The target was an AlpA family phage regulatory protein from Vibrio, or possibly one domain of it, with the sequence: MNTGNQMITNTGTTIEPLTITTREVLETTGFSRSTLTRQEANNGFPKATVARGMYSRKAVYDWLRENGLM

Its binding site combined helices and loops with the tail of the chain. The binder was a nanobody, numbered sequentially here, that began as: QVQLQESGGGLVQAGGSLRLSCAASGSTSSILGFGWYRQAPGKEREQVAGITGGGITSYADSVKGRFTISRDNDTVYLQMNSLKPEDTAVYYCAAAALILDGTGKIVQYWGQGTQVTVSS

Co-folded model of the target and the binder:
């Protein structure tokens, strides 16, 4: 389960971060690292352009919906 | 190849509950995620719920708080509570699965559907 991936503001409001790490992508999708690499190379998975090992959460979730995974 | 068979549909009064099941068979180890879709007469098919391989769920706004998708191995469920006449539709299970050809391509397989009718 993806417990502990949410951030709590000073007011106690839960928000999702705008970014998602490679580890979190693998946990979310259930992909192996090699599957993720192939999706990045061949199937339009978003590049980790925010920083090394960091993706746009929106872009990743949009991709998942487009591919019937979410 | 993946085959999907839905069950659990039927006639229920508004406010009632139904639980749909979808059993996957065949090359099920290639499945990366499941979704439930529905299509009412004269409308386009819409996704109502999805679950990723990592267990992350998603829902259409129209069903949030009322529907729950879950997965137990190769069987996926849709618990439908507080049903409304607007929920009347054929419900389809779908599975997104890897093709084992080294490219990592993902294809969707579909069940034949189960009718849900919500009467007022």

All structures and outcomes below were computed, so they are predictions of binding rather than measurements.

At the start, the nanobody's CDR2 loop lay along target T28 and T29 and reached target M70. L32 in CDR1 rested on target F31, while in CDR3, A96 met target L69 and I106 met target Q39 and W63. Each mutant was compared with the parent sequence, meaning the best design up to that point.

The first mutant, I56L with V107T, was a better predicted binder. In CDR2, I56 had leaned on target T28, whereas leucine reached target Y61 and M70. Branching farther from the backbone may have helped it fit these hydrophobic neighbours. Position 107 in CDR3 made no lasting contact in either form. Both edits were carried forward.

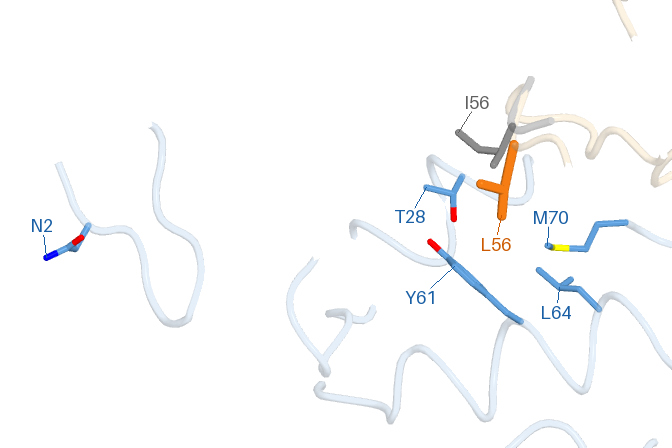
I56L is shown near target T28, Y61 and M70, with the old side chain gray, the new one orange and target residues blue. Only one of the repeated predictions is pictured each time, with dashes for its possible hydrogen bonds; the text counts only contacts that most of the models share.

G55N and K105L together were also expected to help, and joined the parent sequence. In CDR3, lysine had found no stable partner, but leucine settled against target N43, perhaps covering surface without the cost of burying a charge. Position 55 in CDR2 only grazed target T28 before and after, and binder G54 lost its backbone hydrogen bond to that residue.

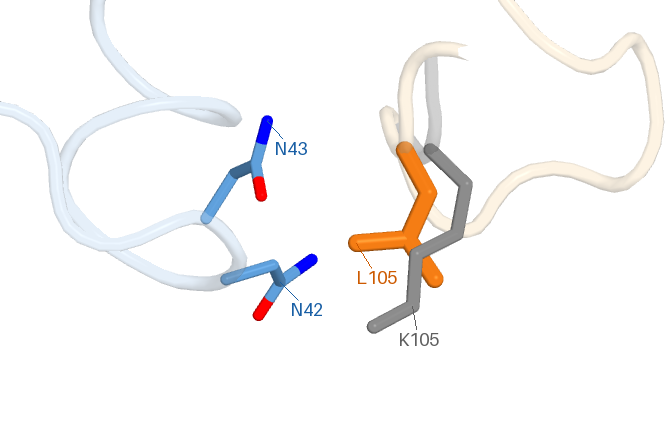
K105L is shown beside target N42 and N43.

Pairing G33I with Q108N gave a far poorer predicted binder. G33 in CDR1 had skimmed target L69, and Q108 in CDR3 had skimmed target G68. The mutant could not be placed reliably, so its contacts were unknown, but a branched side chain may not have fitted where glycine had been.

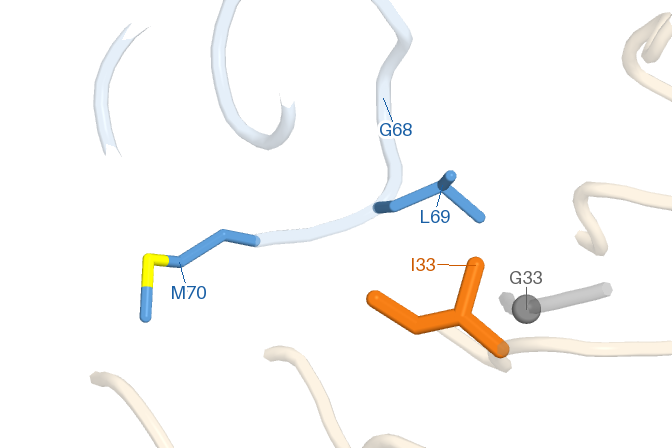
G33I appears with target G68, L69 and M70.

G54H with L98Y was expected to hurt badly. The backbone of G54 in CDR2 had hydrogen-bonded to that of target T29, and L98 in CDR3 had rested on target T35. No dependable binding arrangement emerged, and either new ring could have crowded a close contact.

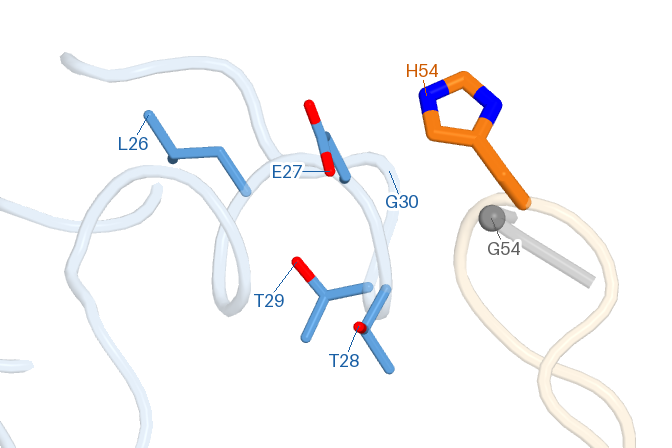
G54H is overlaid on the parent sequence's pose, near target E27, T28 and T29.

The G53S and G54N mutant was a poorer predicted binder. Both glycines had bonded to the target T29 backbone. Serine now hydrogen-bonded to the backbone of target T28, T29 and G30, and asparagine lay against target E27 and T28, but CDR3 lost packing against target Q39 and N43. Extra hydrogen bonds need not improve an interface, since polar groups must give up water to form them.

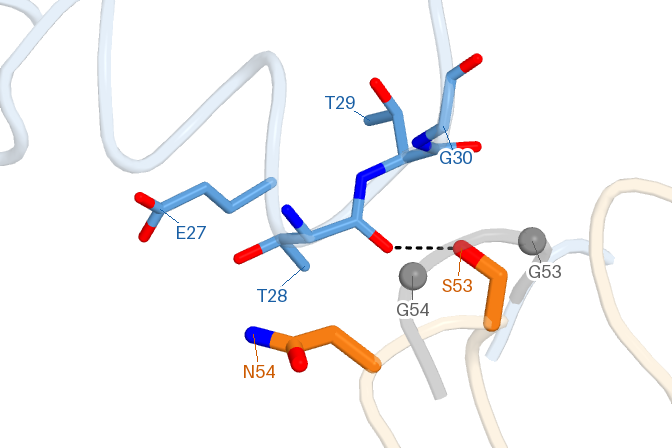
G53S and G54N are drawn along target E27 through G30.

L32T combined with G54Q made a much poorer predicted binder. Threonine kept leucine's contact with target F31 and added target L69, though it offered less hydrophobic surface. Glutamine lay against target E27 and T28, and binder positions 53 and 54 both lost their backbone bonds to target T29. That pairing may have depended on glycine's flexibility at 54.

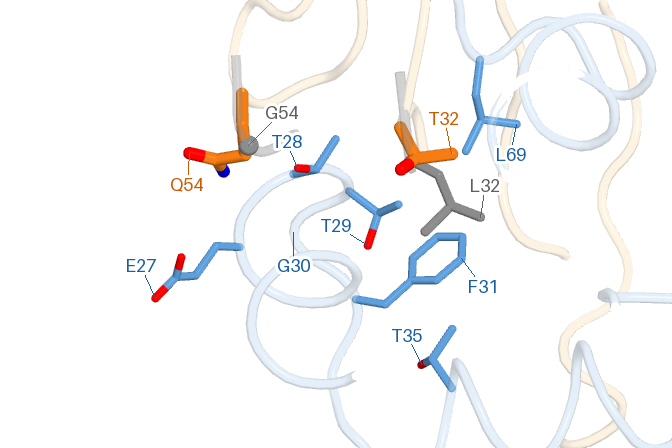
G54Q and L32T are shown with target E27, T28, F31 and L69.

L32M and G33V, neighbours in CDR1, were expected to hurt severely. The original residues had pressed on target F31 and brushed target L69, respectively, but the mutant had no trustworthy placement. Valine, like isoleucine, branches right beside the backbone, which may have been too bulky for position 33.

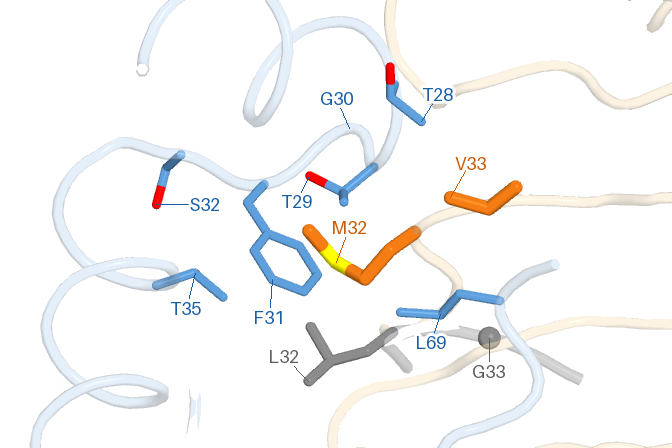
L32M and G33V appear near target F31 and L69.

With L56Y and A96S, predicted binding was essentially unchanged, and the parent sequence was retained. Tyrosine kept leucine's contact with target T28 but lost target M70. Serine stayed against target L69, as alanine had, and added hydrogen bonds to the backbone of target N67 and G68. A gain may have offset a loss, or neither edit mattered much.

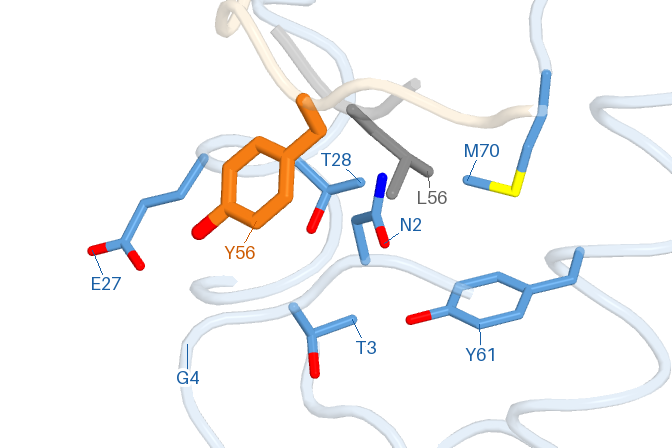
L56Y is shown among target T28, Y61 and M70.

G54R plus A96G produced a far poorer predicted binder. Arginine lay against target E27 and T28, and the CDR2 backbone bonds to target T29 disappeared. Without its methyl group, position 96 traded packing against target L69 for a backbone bond to target G68. The nanobody shifted and CDR3 lost contacts with target N42 and N43, suggesting that local changes had unsettled the wider interface.

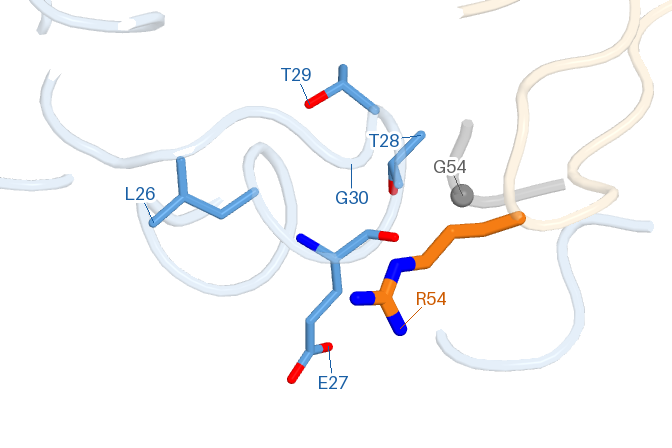
G54R is drawn beside target E27, T28 and T29.

S58T with I106S was expected to hurt greatly. S58 in CDR2 had touched target M70, and I106 had covered target Q39 and W63. The mutant's position on the target was uncertain. Small, polar serine would plausibly be a poor substitute for isoleucine against a tryptophan ring, although S58T may have contributed.

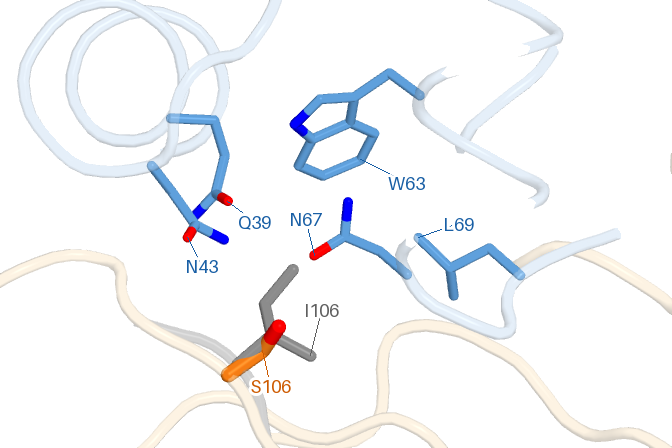
I106S appears with target Q39, W63 and L69.

The mutant carrying I51L and I106V was likewise a much poorer predicted binder. Position 51 in CDR2 lost its faint contact with target L69. Valine kept target Q39, reached target F31 and made hydrogen bonds through its backbone, but no longer met target W63. Binder L56 also lost target M70. The new contacts apparently could not replace the original hydrophobic fit.

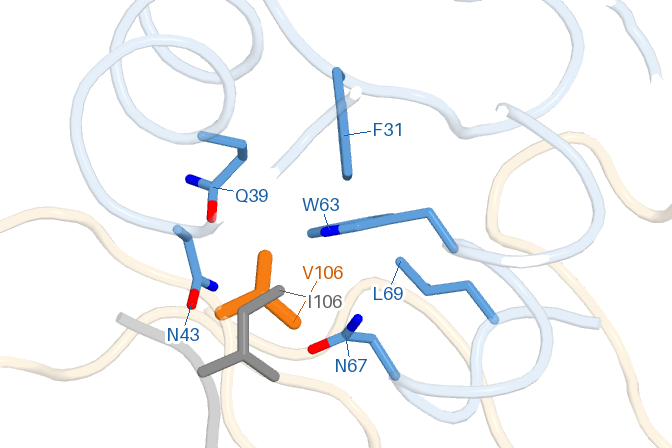
I106V is shown with target F31, Q39, N43 and W63.

G53H and G102A left predicted binding about level, and neither was kept. Histidine moved the backbone bond at 53 from target T29 to T28 while resting on target T29 and G30. Alanine in CDR3 only brushed target R38 and N42, much as glycine had brushed the former. Position 53 therefore seemed able to house a large side chain.

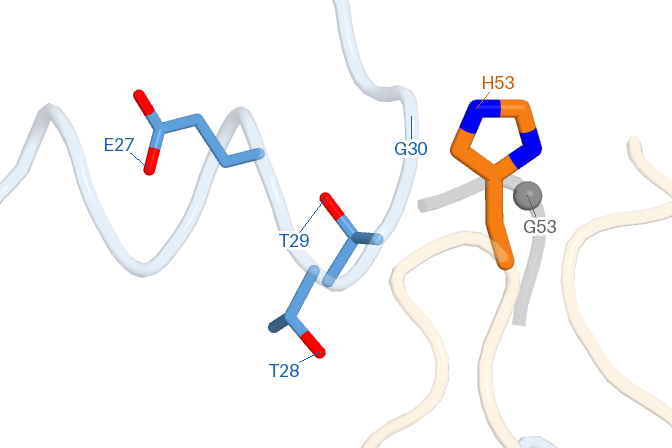
G53H is drawn near target T28, T29 and G30.

Together, T52H and L56Y were expected to hurt heavily. T52 in CDR2 had hydrogen-bonded to the target T28 backbone and nestled against target T29, while L56 had spanned target T28 and M70. No credible complex was obtained. Because L56Y had been tolerated alongside A96S, suspicion fell on histidine, whose ring could hardly mimic threonine's compact hydroxyl.

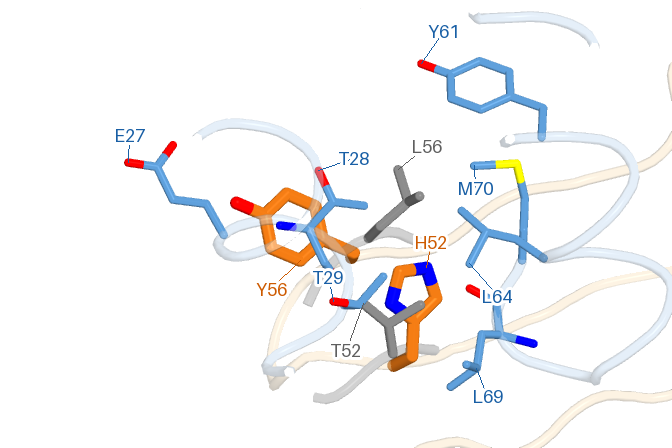
T52H and L56Y appear with target T28, T29, Y61 and M70.

G33Q with G53H yielded a far poorer predicted binder. The glycines had bordered target L69 and bonded to target T29, respectively, and the mutant could not be positioned with confidence. Since G53H had been tolerated earlier, the likelier cause was a lack of room at position 33.

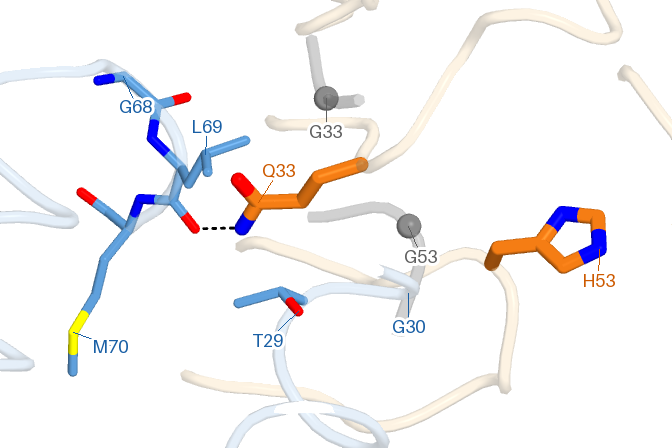
G33Q and G53H are shown near target T29, G30 and L69.

Combining G54N with L105H was expected to hurt. Asparagine hydrogen-bonded to target T28, but binder T52 lost its bond to that residue, and the CDR2 backbone bonds to target T29 vanished. Histidine gave up leucine's contact with target N43 and merely grazed target Q39. Either loop could have accounted for the decline.

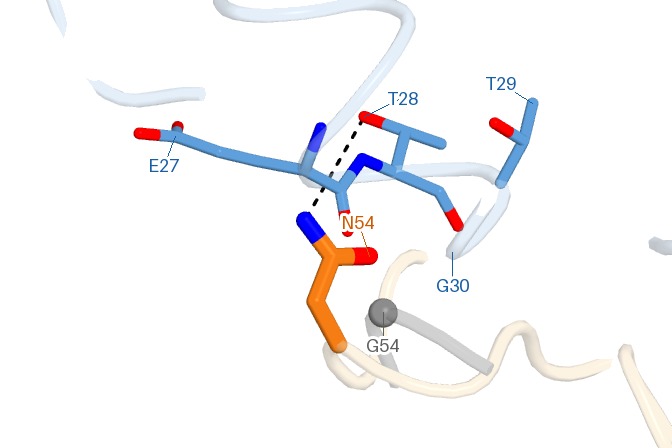
G54N is drawn alongside target E27, T28 and T29.

G53L and S58V made a poorer predicted binder. Position 53 kept its backbone bond to target T29, and position 58 stayed against target M70, so the contacts did not explain the result.

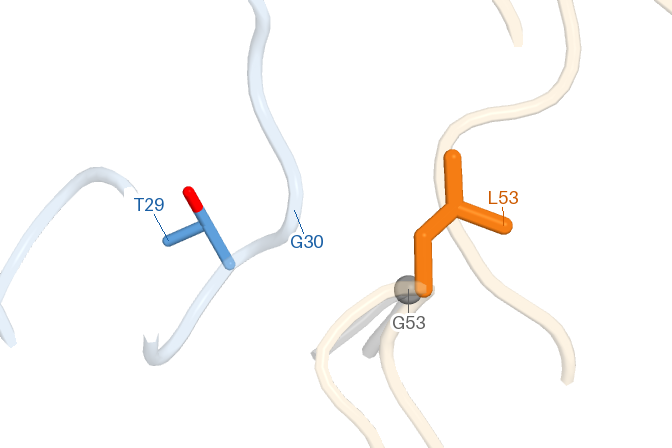
G53L appears beside target T29 and G30.

T52D with G54K was expected to hurt sharply. The original residues had hydrogen-bonded to the backbone of target T28 and T29, and the mutant found no convincing placement. Charged groups are costly to strip of water, which may have made them unsuitable for such a close approach.

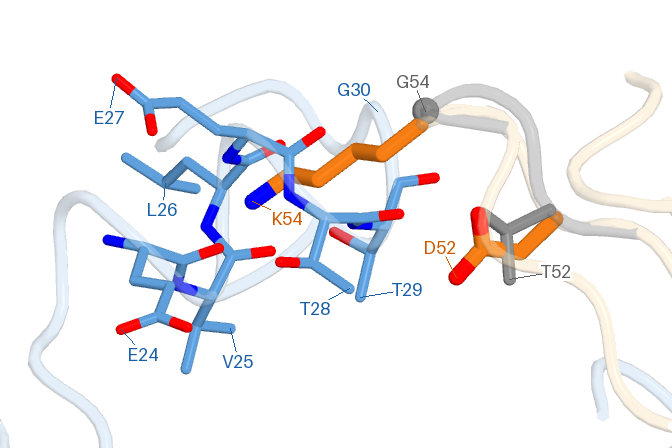
G54K and T52D are overlaid on the parent sequence's pose, near target E27, T28 and T29.

The F34T and G53R mutant was a better predicted binder and became the parent sequence. In CDR1, F34 had made no lasting contact, whereas threonine lightly touched target G68 and L69. Arginine exchanged glycine's backbone bond to target T29 for packing against target G30. Binder T52 gained target M70 and binder A96 gained target G68, although CDR3 lost packing against target Q39 and N43. A smaller residue at 34 may have let the target's tail settle closer, but neither edit was tested alone.

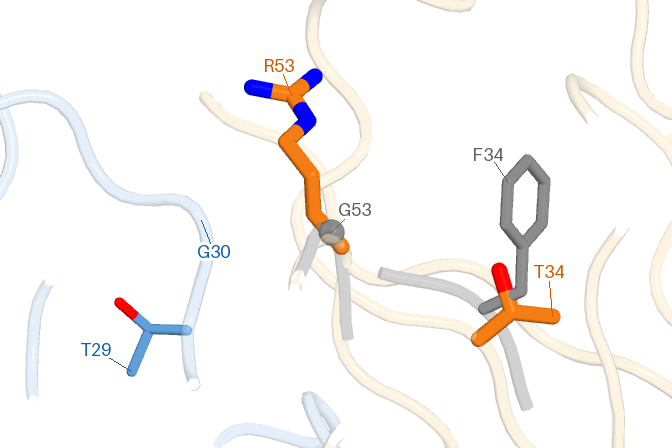
The G53R and F34T mutant is shown with target T29 and G30.

L32F with I51W gave a much poorer predicted binder. Phenylalanine kept target F31 but exchanged target L69 for W63, N67 and G68. Tryptophan only skimmed target M70, where isoleucine had skimmed target L69 too. Binder T52 and G54 lost their contacts with target T29, so the added bulk may have pushed CDR2 out of register.

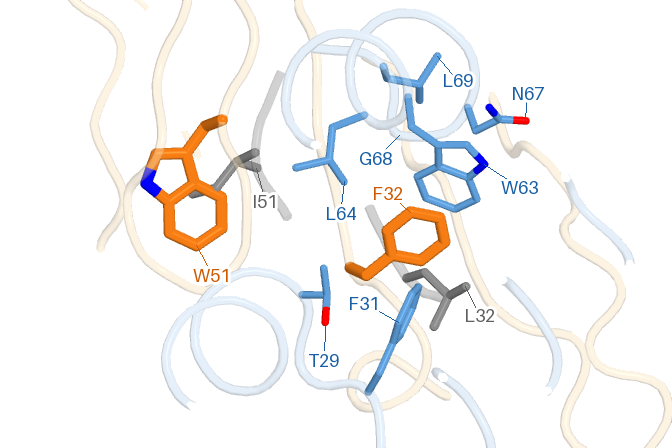
L32F and I51W appear among target F31, W63, N67, G68 and L69.

The best design overall carried F34T, G53R, G55N, I56L, K105L and V107T. It was a far better predicted binder than the starting nanobody, and its interface was modelled with confidence. Its sequence was: QVQLQESGGGLVQAGGSLRLSCAASGSTSSILGTGWYRQAPGKEREQVAGITRGNLTSYADSVKGRFTISRDNDTVYLQMNSLKPEDTAVYYCAAAALILDGTGLITQYWGQGTQVTVSS

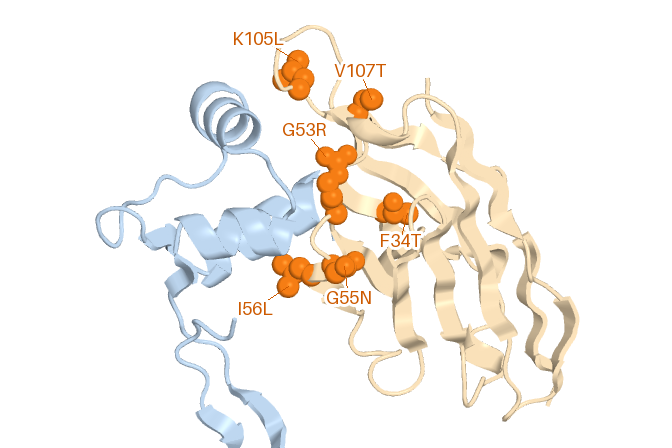
The final complex is shown with the target pale blue, the binder pale orange and side chains that differ from the start as orange spheres.

For this target, the predictions favored medium-sized aliphatic side chains against its hydrophobic residues: binder L32 on target F31 and L69, binder L56 on target Y61 and M70, and binder I106 on target W63 and L69. Small binder residues S58 and A96 fitted against the target's tail. Hydrogen bonds completed the interface, from binder T52, G54 and framework Q47 to the backbone of target T28, T29 and M70, and from the backbone of binder T103 and G104 to target N42 and Q39. Arginine at binder position 53 was favored in combination with threonine at 34.

The predictions argued against replacing the binder's glycines at 33 and 54, putting bulk or charge at 52, shortening I106 or exchanging L32, though each lesson was inferred from paired edits. Overall, they favored preserving the close backbone fit and hydrophobic packing over simply adding contacts.